# Tuning a nanobody against Cas2

The target is the CRISPR-associated protein Cas2 from Rhodobacterales: MATCYITYDAHRQRDYQQLYLAMDACGGVRLAESVWGLTIDASPVSIRDWVSNLLDGDDTVEVFQIWPFPSWATRNASASAVNWLSDHVAIRELPRG

The starting binder is a nanobody, numbered sequentially along its chain: QVKLEESGGGSVQTGGSLRLTCAASGRSSGLYLRGWFRQAPGKEREFVSGINVFDKIIGYADSVKGRFTISRDNAKNTVDLQMNSLKPEDTAIYYCAATFGPEGREDPSGYDYWGQGTQVTVSS

Folding the sequences together gives this model.
Amino acid sequence: MATCYITYDAHRQRDYQQLYLAMDACGGVRLAESVWGLTIDASPVSIRDWVSNLLDGDDTVEVFQIWPFPSWATRNASASAVNWLSDHVAIRELPRG
Amino acid sequence: QVKLEESGGGSVQTGGSLRLTCAASGRSSGLYLRGWFRQAPGKEREFVSGINVFDKIIGYADSVKGRFTISRDNAKNTVDLQMNSLKPEDTAIYYCAATFGPEGREDPSGYDYWGQGTQVTVSS
């Protein structure tokens, strides 16, 4: 099980009902207008791909795993966002507890 | 709104193989569970195998374990059932089913969308 924040940059709000139904069915909680919390047995890459299929093709999707370890996946994020995440949020095992 | 269409059914001899394909269309993006069920004459519809949107296999019926393999292709929006070492007992109408939530599992009542079915006949 992994705990993630899911964010997206939506163009029109009325077309996201399918996303809301899917998140609710999986026990997700809406944390803000375009932010969901979700605990599920899936990787950030898998969650990104799933959410992307529920959104429009030009929407930005960012998935941030916060537990059990930091990880992330994005779609259509800006180059500066990807560079910042690459520099400051690494997918690494900690060398000690 | 969600439409499921099975293909790949037919007649084979014992020991043969078939590959069933379930294509989803309509407002099918984000389907969570996809499953295969079958119904032999005079019997209730039974679970065969299922897979979720993250490629996690929900299970296989005991009668098909080791012989059938479920897989998903996200780009084609299809779910396949590879059936090997077929037996006369596998003769049935095979149905594709899907739902948006995790609660379906092995219970037919938990699946909201159903295909029309494809006949599989295995002769001696």
């Amino acid at each position: 099980m992994a705990t993630c924040y899911i964010t997206y940059d939506a163009h029109r709000q009325r077309d996201y009902q399918q996303l809301y139904l899917a998140m609710d069915a999986c026990g997700g909680v809406r944390l803000a207008e375009s932010v969901w919390g979700l605990t599920i047995d899936a990787s950030p890459v898998s969650i990104r791909d799933w959410v992307s299929n529920l959104l429009d093709g030009d929407d930005t999707v960012e998935v941030f795993q916060i537990w059990p370890f930091p990880s992330w996946a994005t779609r259509n994020a800006s180059a500066s966002a990807v560079n910042w995440l690459s520099d400051h949020v690494a997918i690494r095992e900690l060398p000690r507890g | 709104q969600v439409k499921l269409e099975e293909s790949g059914g037919g007649s084979v001899q014992t020991g043969g193989s078939l590959r069933l394909t379930c294509a989803a269309s309509g407002r099918s993006s984000g389907l969570y569970l996809r499953g295969w069920f079958r119904q032999a004459p005079g019997k209730e519809r039974e679970f065969v195998s299922g897979i979720n949107v993250f490629d996690k296999i929900i299970g296989y019926a005991d009668s098909v374990k080791g012989r059938f393999t479920i897989s998903r292709d996200n780009a084609k929006n299809t779910v396949d059932l590879q059936m090997n070492s077929l037996k006369p007992e596998d003769t049935a109408i095979y149905y594709c089913a899907a739902t948006f939530g995790p609660e379906g599992r092995e219970d037919p009542s938990g699946y909201d969308y159903w295909g029309q079915g494809t006949q599989v006949t295995v002769s001696s």

All structures and effects described here come from computer prediction, and none has been confirmed by experiment.

## CDR1 and CDR2 side chains

The first trial puts arginine in place of the binder's Tyr32, in CDR1. In simulations of the complex, this variant is predicted to bind less favorably than the template, meaning the best design so far, which here is the starting binder. Tyrosine rests against the target's Cys26 and Ile40, whereas the arginine variant has no reliable placement. A positive charge probably suits this nonpolar patch poorly.

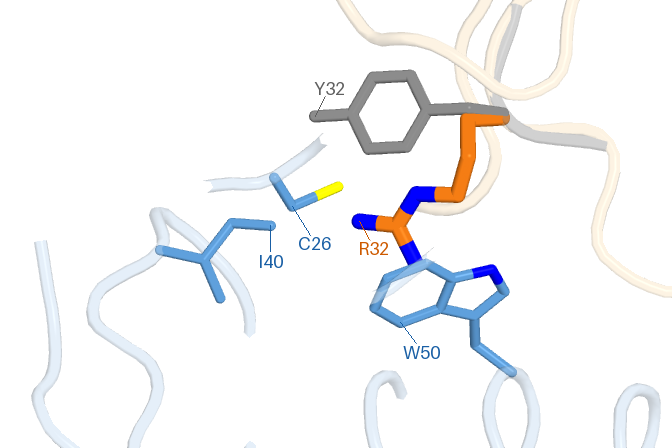
Arginine (new side chain, orange) in place of Tyr32 (old side chain, gray), overlaid on the template's pose near target Cys26, Ile40 and Trp50 (blue). Here and below, any dashes link polar atoms that lie close in one sampled model; the description keeps to bonds found in a majority of the models.

The next trial combines phenylalanine in place of Tyr32 with leucine in place of Phe54, in CDR2. The pair is predicted to bind more loosely. In the template, Phe54 lies against the target's Ile40, Ala42, Ser46, Ile47 and Trp50. The variant gives up both that ring and the tyrosine hydroxyl, and its position is uncertain. Either loss could be responsible.

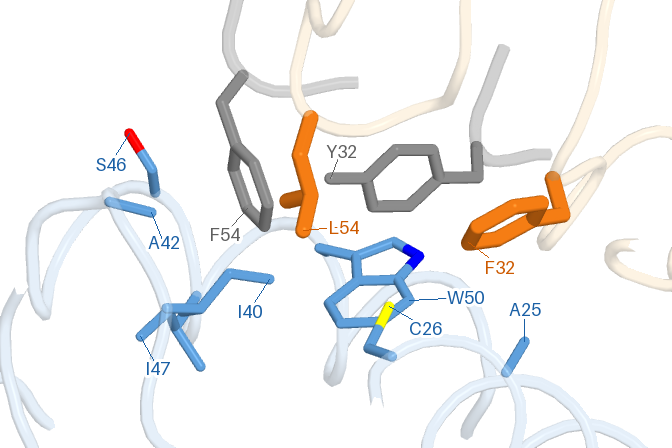
Phenylalanine in place of Tyr32 and leucine in place of Phe54, with target Cys26, Ile40, Ile47 and Trp50.

Think of threonine in place of the binder's Ser29 as a neutral mutation for predicted binding. Serine touches the target's Asn53 and hydrogen-bonds to its backbone. Threonine lets go of Asn53, but keeps a backbone hydrogen bond to target Gln18 and adds another bond to that residue. The exchange appears even, and the template stays.

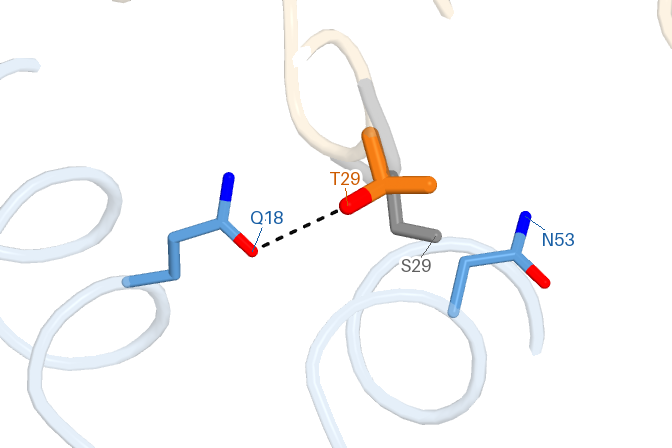
Threonine in place of Ser29, beside target Gln18 and Asn53.

## CDR3 and the neighboring loops

With leucine in place of Pro102, in CDR3, predicted affinity declines. Proline sits against Ala25 on a target helix, while the leucine variant cannot be placed with confidence. Both side chains are nonpolar, so proline's compact shape or its restraint on the loop may be what counts.

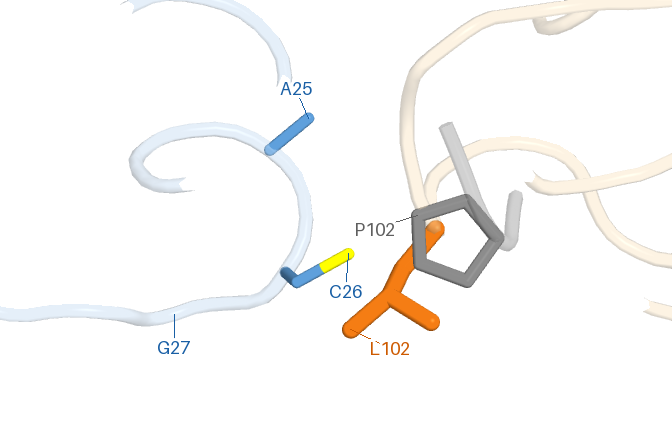
Leucine in place of Pro102, near target Ala25, Cys26 and Gly27.

A variant with glycine in place of the binder's Asp55 and serine in place of Glu103 is computed to bind about as favorably as the template. Neither position touches the target steadily, before or after. A hydrogen bond from framework Asn74 to target Asn53 disappears at no evident net cost, but the pair offers no gain and is set aside.

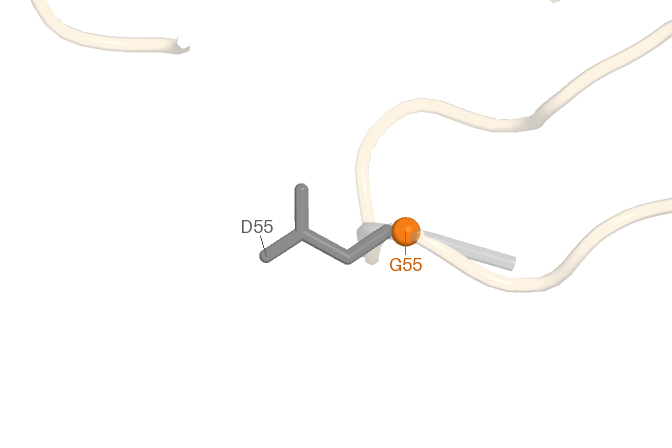
Glycine in place of Asp55, with no target residue close enough to show.

Methionine in place of Tyr32, together with phenylalanine in place of Pro102, is expected to bind much like the template. Methionine keeps the contact with target Cys26 and trades Ile40 for Trp50. Phenylalanine leaves target Ala25 for Cys26 and Ile40. The new pair seems to share out the same nonpolar surface differently, so proline is not indispensable, at least alongside Met32. The template is unchanged.

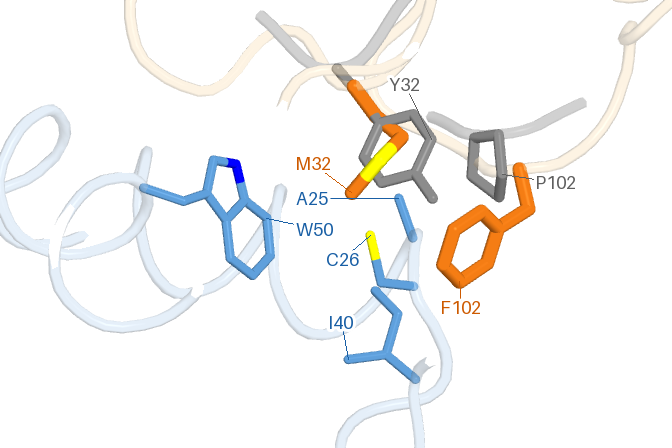
Methionine in place of Tyr32 and phenylalanine in place of Pro102, with target Ala25, Cys26, Ile40 and Trp50.

## CDR1 beside the target's Asn53 and Trp50

Glycine in place of Ser29 counts as an upgrade to predicted binding. Of serine's contacts with target Gln18 and Asn53, only a backbone hydrogen bond to Asn53 remains, and the binder's Asn74 loses its bond to Asn53 too. These losses do not explain the gain, though glycine's flexibility might let the loop settle differently. The Gly29 design becomes the template.

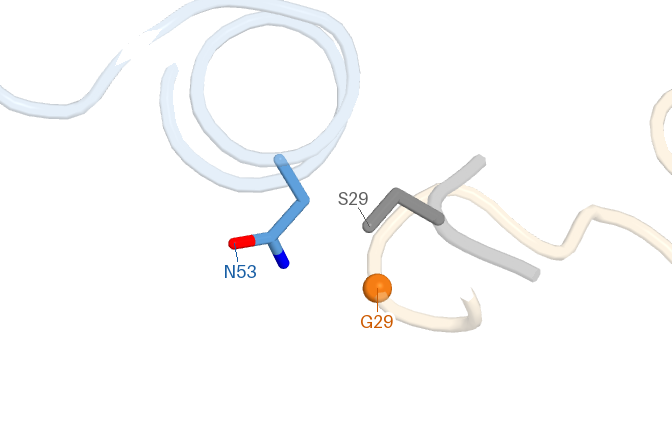
Glycine in place of Ser29, next to target Asn53.

One position along, asparagine in place of Gly30 makes computed affinity fall sharply. Glycine's backbone hydrogen-bonds to the target's Trp50, and the variant finds no dependable pose. Such a close backbone approach may leave no room for a side chain.

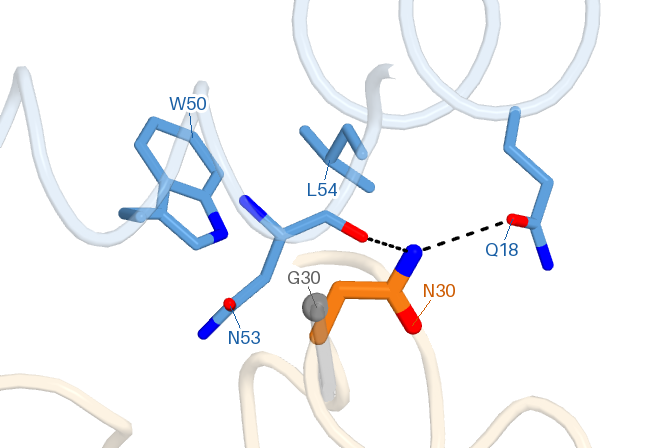
Asparagine in place of Gly30, among target Gln18, Trp50, Asn53 and Leu54.

With tyrosine in place of the new Gly29, modelled binding is about as favorable as the template's. The backbone bond to target Asn53 gives way to glancing contact with Gln18, Trp50, Asn53 and Leu54. Elsewhere, the binder's Arg27 settles against Gln18 and Asn74 regains its bond to Asn53, while Tyr32 leaves Trp50 and Pro102 leaves Ala25. Position 29 evidently accepts a large ring, so smallness alone cannot explain glycine's advantage over serine. Gly29 stays.

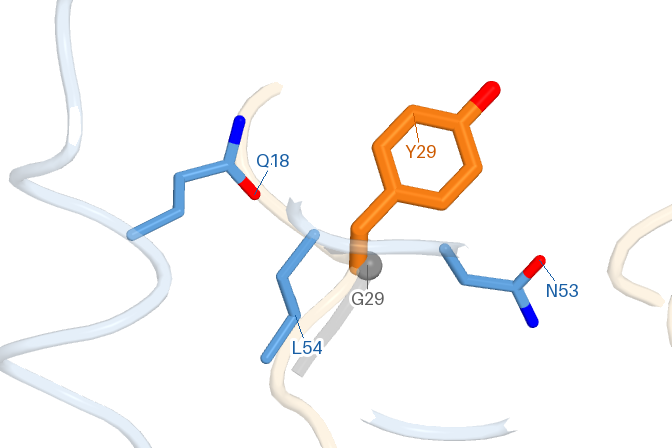
Tyrosine in place of Gly29, with the template overlaid on the new pose near target Gln18, Asn53 and Leu54.

Leucine in place of Gly30 is predicted to bind far more loosely. The template's backbone bond to target Trp50 has no clear counterpart, since the variant's placement is unresolved. A polar and a nonpolar side chain have now fared alike here, which points to a need for glycine's small size or unusual backbone angles.

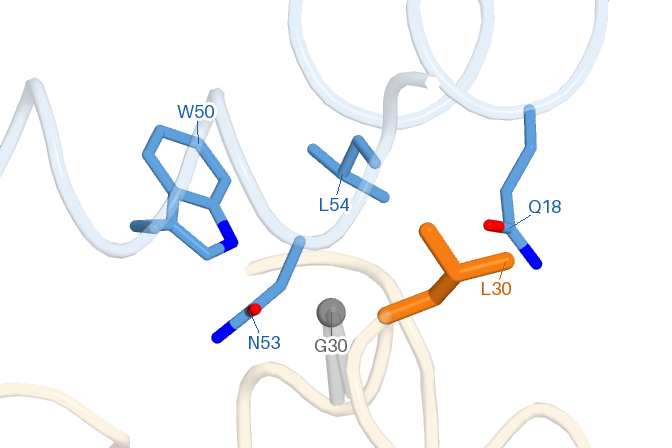
Leucine in place of Gly30, overlaid on the template's pose near target Gln18, Trp50, Asn53 and Leu54.

## CDR2 at the patch around Ile40 and Ile47

Think of asparagine in place of the binder's Phe54 as a major downgrade to predicted binding. The ring spans target Ile40 on a strand, Ala42 in a loop, and Ser46, Ile47 and Trp50 on a helix. With asparagine, no convincing arrangement of the complex emerges. A short polar amide is probably a poor cover for this broad, mostly nonpolar surface.

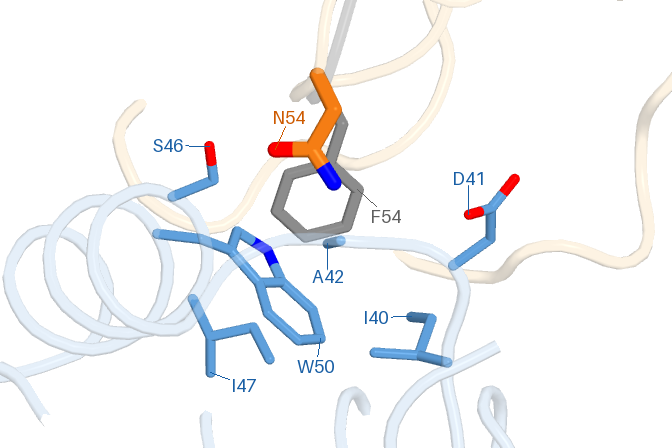
Asparagine in place of Phe54, overlaid on the template's pose by target Ile40, Ala42, Ser46, Ile47 and Trp50.

## CDR3 along the helix bearing Ala25

Asparagine in place of Pro102, combined with glutamate in place of Ser109, brings a steep decline in computed affinity. In this template proline touches target Ala25 and Cys26, while Ser109 has no lasting contact. The variant cannot be positioned reliably. Putting an amide against a nonpolar spot is a plausible cause, but the added charge may contribute.

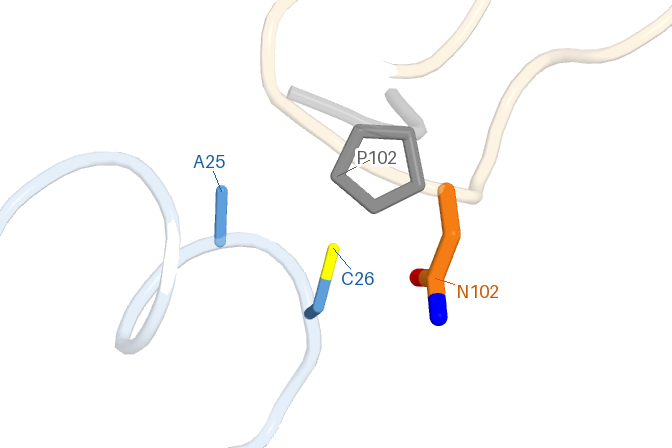
Asparagine in place of Pro102, near target Ala25 and Cys26.

A variant with valine in place of Gly101 and tryptophan in place of Pro102 is predicted to bind less favorably than the template. The original glycine only grazes target Ala25, and the proline rests on Ala25 and Cys26. Where the variant sits is unclear. Two larger neighbors may crowd the helix or reshape the loop, and their effects cannot be separated.

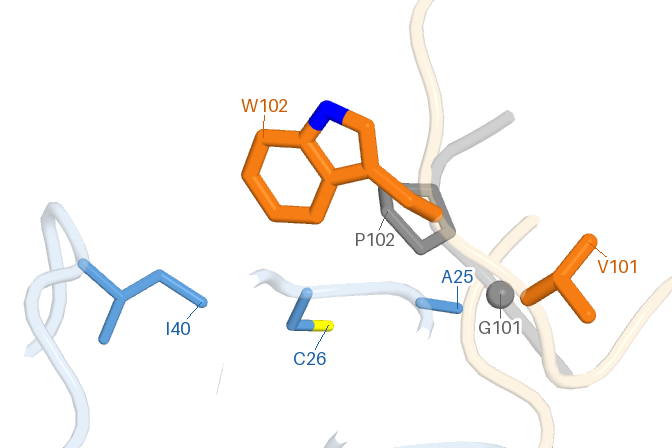
Valine in place of Gly101 and tryptophan in place of Pro102, with target Ala25, Cys26 and Ile40.

Leucine in place of Gly101, on its own, is expected to bind more tightly. Where glycine merely brushes target Ala25, leucine reaches Leu21, one turn away on the same helix. Burying two nonpolar side chains against each other likely supplies the gain. Leu101 joins Gly29 in the template.

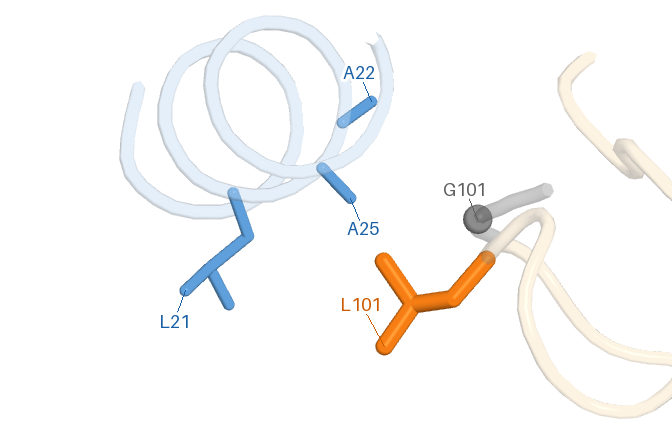
Leucine in place of Gly101, beside target Leu21, Ala22 and Ala25.

Methionine in place of Arg34, in CDR1, with aspartate in place of Thr99, in CDR3, amounts to an upgrade in modelled binding. Neither position holds a steady target contact in either design, but the binder's Leu101 now also touches target Ala22. The effect may be indirect, through the way CDR3 is supported, and neither mutation can be credited alone. Both enter the template.

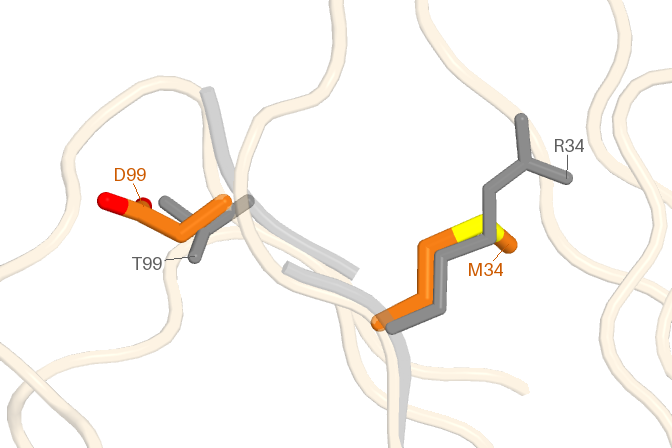
Methionine in place of Arg34 and aspartate in place of Thr99, with no target residue close enough to show.

## Positions facing Gln18, Leu54 and Trp50 on the target

With glutamate in place of the binder's Phe100, computed affinity drops far below the template's. The ring lies against target Gln18 and Leu54, whereas glutamate offers a hydrogen bond to Gln18 and leaves Leu54. The binder's Gly29 recovers a backbone bond to Asn53, but Leu101 loses Ala22. The new hydrogen bonds apparently cannot repay the lost packing.

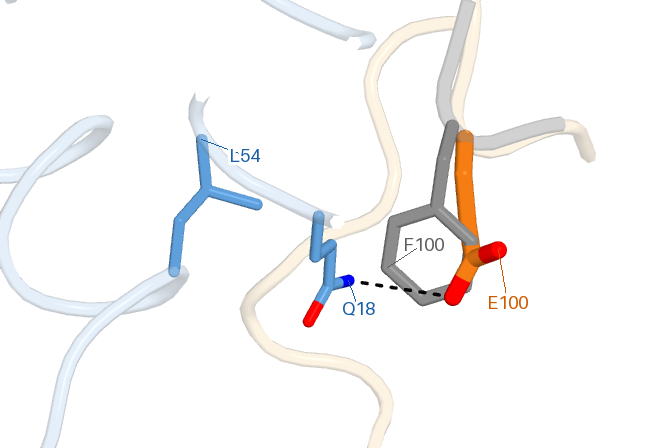
Glutamate in place of Phe100, near target Gln18 and Leu54.

Leucine in place of Phe54, this time alone, is expected to bind much less favorably. The ring's contacts with target Ile40, Ala42, Ser46, Ile47 and Trp50 give way to an uncertain pose. Since leucine fares poorly just as asparagine does, nonpolar character seems insufficient, and the patch probably needs the ring's size and flat shape.

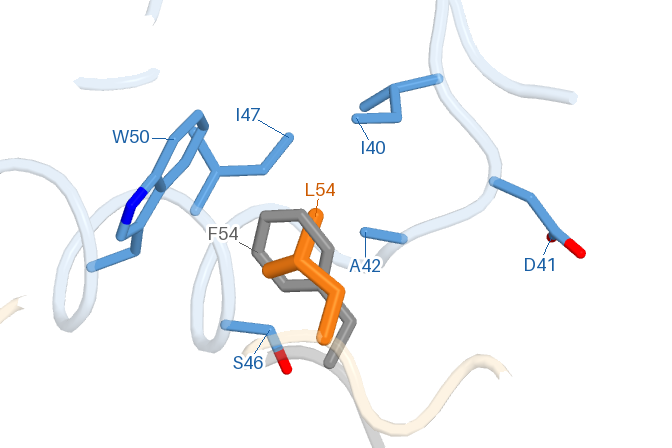
Leucine in place of Phe54, with target Ile40, Ala42, Ser46, Ile47 and Trp50.

Alanine in place of Gly29, paired with leucine in place of Phe100, is predicted to bind far more loosely. Alanine rests on target Asn53, where this template's glycine only skims Asn53 and Leu54. Leucine, however, loses the ring's contact with Leu54 and hardly reaches Gln18. Given the tolerance of position 29 and the glutamate result, losing Phe100 is the likelier cause, though this trial does not isolate it.

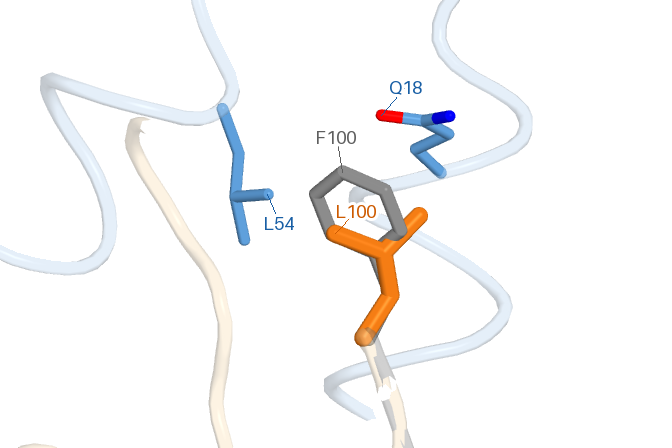
Leucine in place of Phe100, near target Gln18 and Leu54.

## The whole interface

The best design carries Gly29, Met34, Asp99 and Leu101. It is predicted to bind far better than the starting nanobody, with moderate confidence in the modelled interface.

Its sequence is: QVKLEESGGGSVQTGGSLRLTCAASGRSGGLYLMGWFRQAPGKEREFVSGINVFDKIIGYADSVKGRFTISRDNAKNTVDLQMNSLKPEDTAIYYCAADFLPEGREDPSGYDYWGQGTQVTVSS

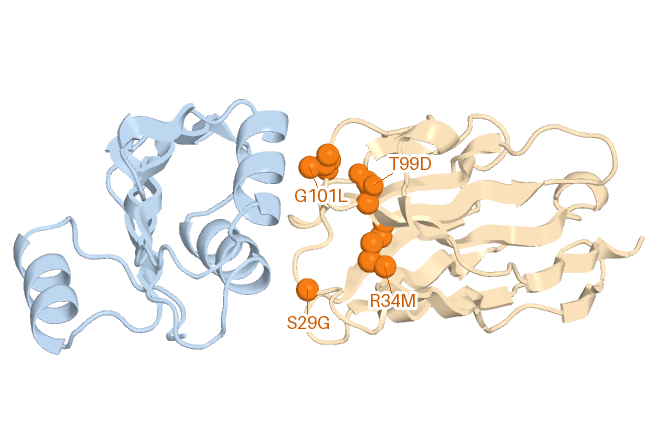
The final complex, with the target in pale blue, the binder in pale orange and side chains that differ from the start as orange spheres.

The predictions favor a binder that covers this target with well-fitted, mostly nonpolar side chains. They favor phenylalanine at binder position 54, against target Ile40, Ala42, Ser46, Ile47 and Trp50, and again at position 100, against Gln18 and Leu54. Leucine at 101 covers target Leu21, Ala22 and Ala25, and proline at 102 continues onto Ala25 and Cys26. The binder's Tyr32 meets Cys26 and Trp50, although methionine there does about as well when paired with phenylalanine at 102. Two unvaried binder residues complete the interface: Val53 on target Trp50, and Lys56 in a salt bridge with target Asp41.

The predictions also favor glycine at binder position 30, glycine or tyrosine at 29, and the Met34 and Asp99 pair away from the contact surface. They weigh against a side chain at 30, arginine at 32, lone replacement of Pro102 with leucine, and trading either Phe54 or Phe100 for something smaller or more polar, even when that brings a new hydrogen bond.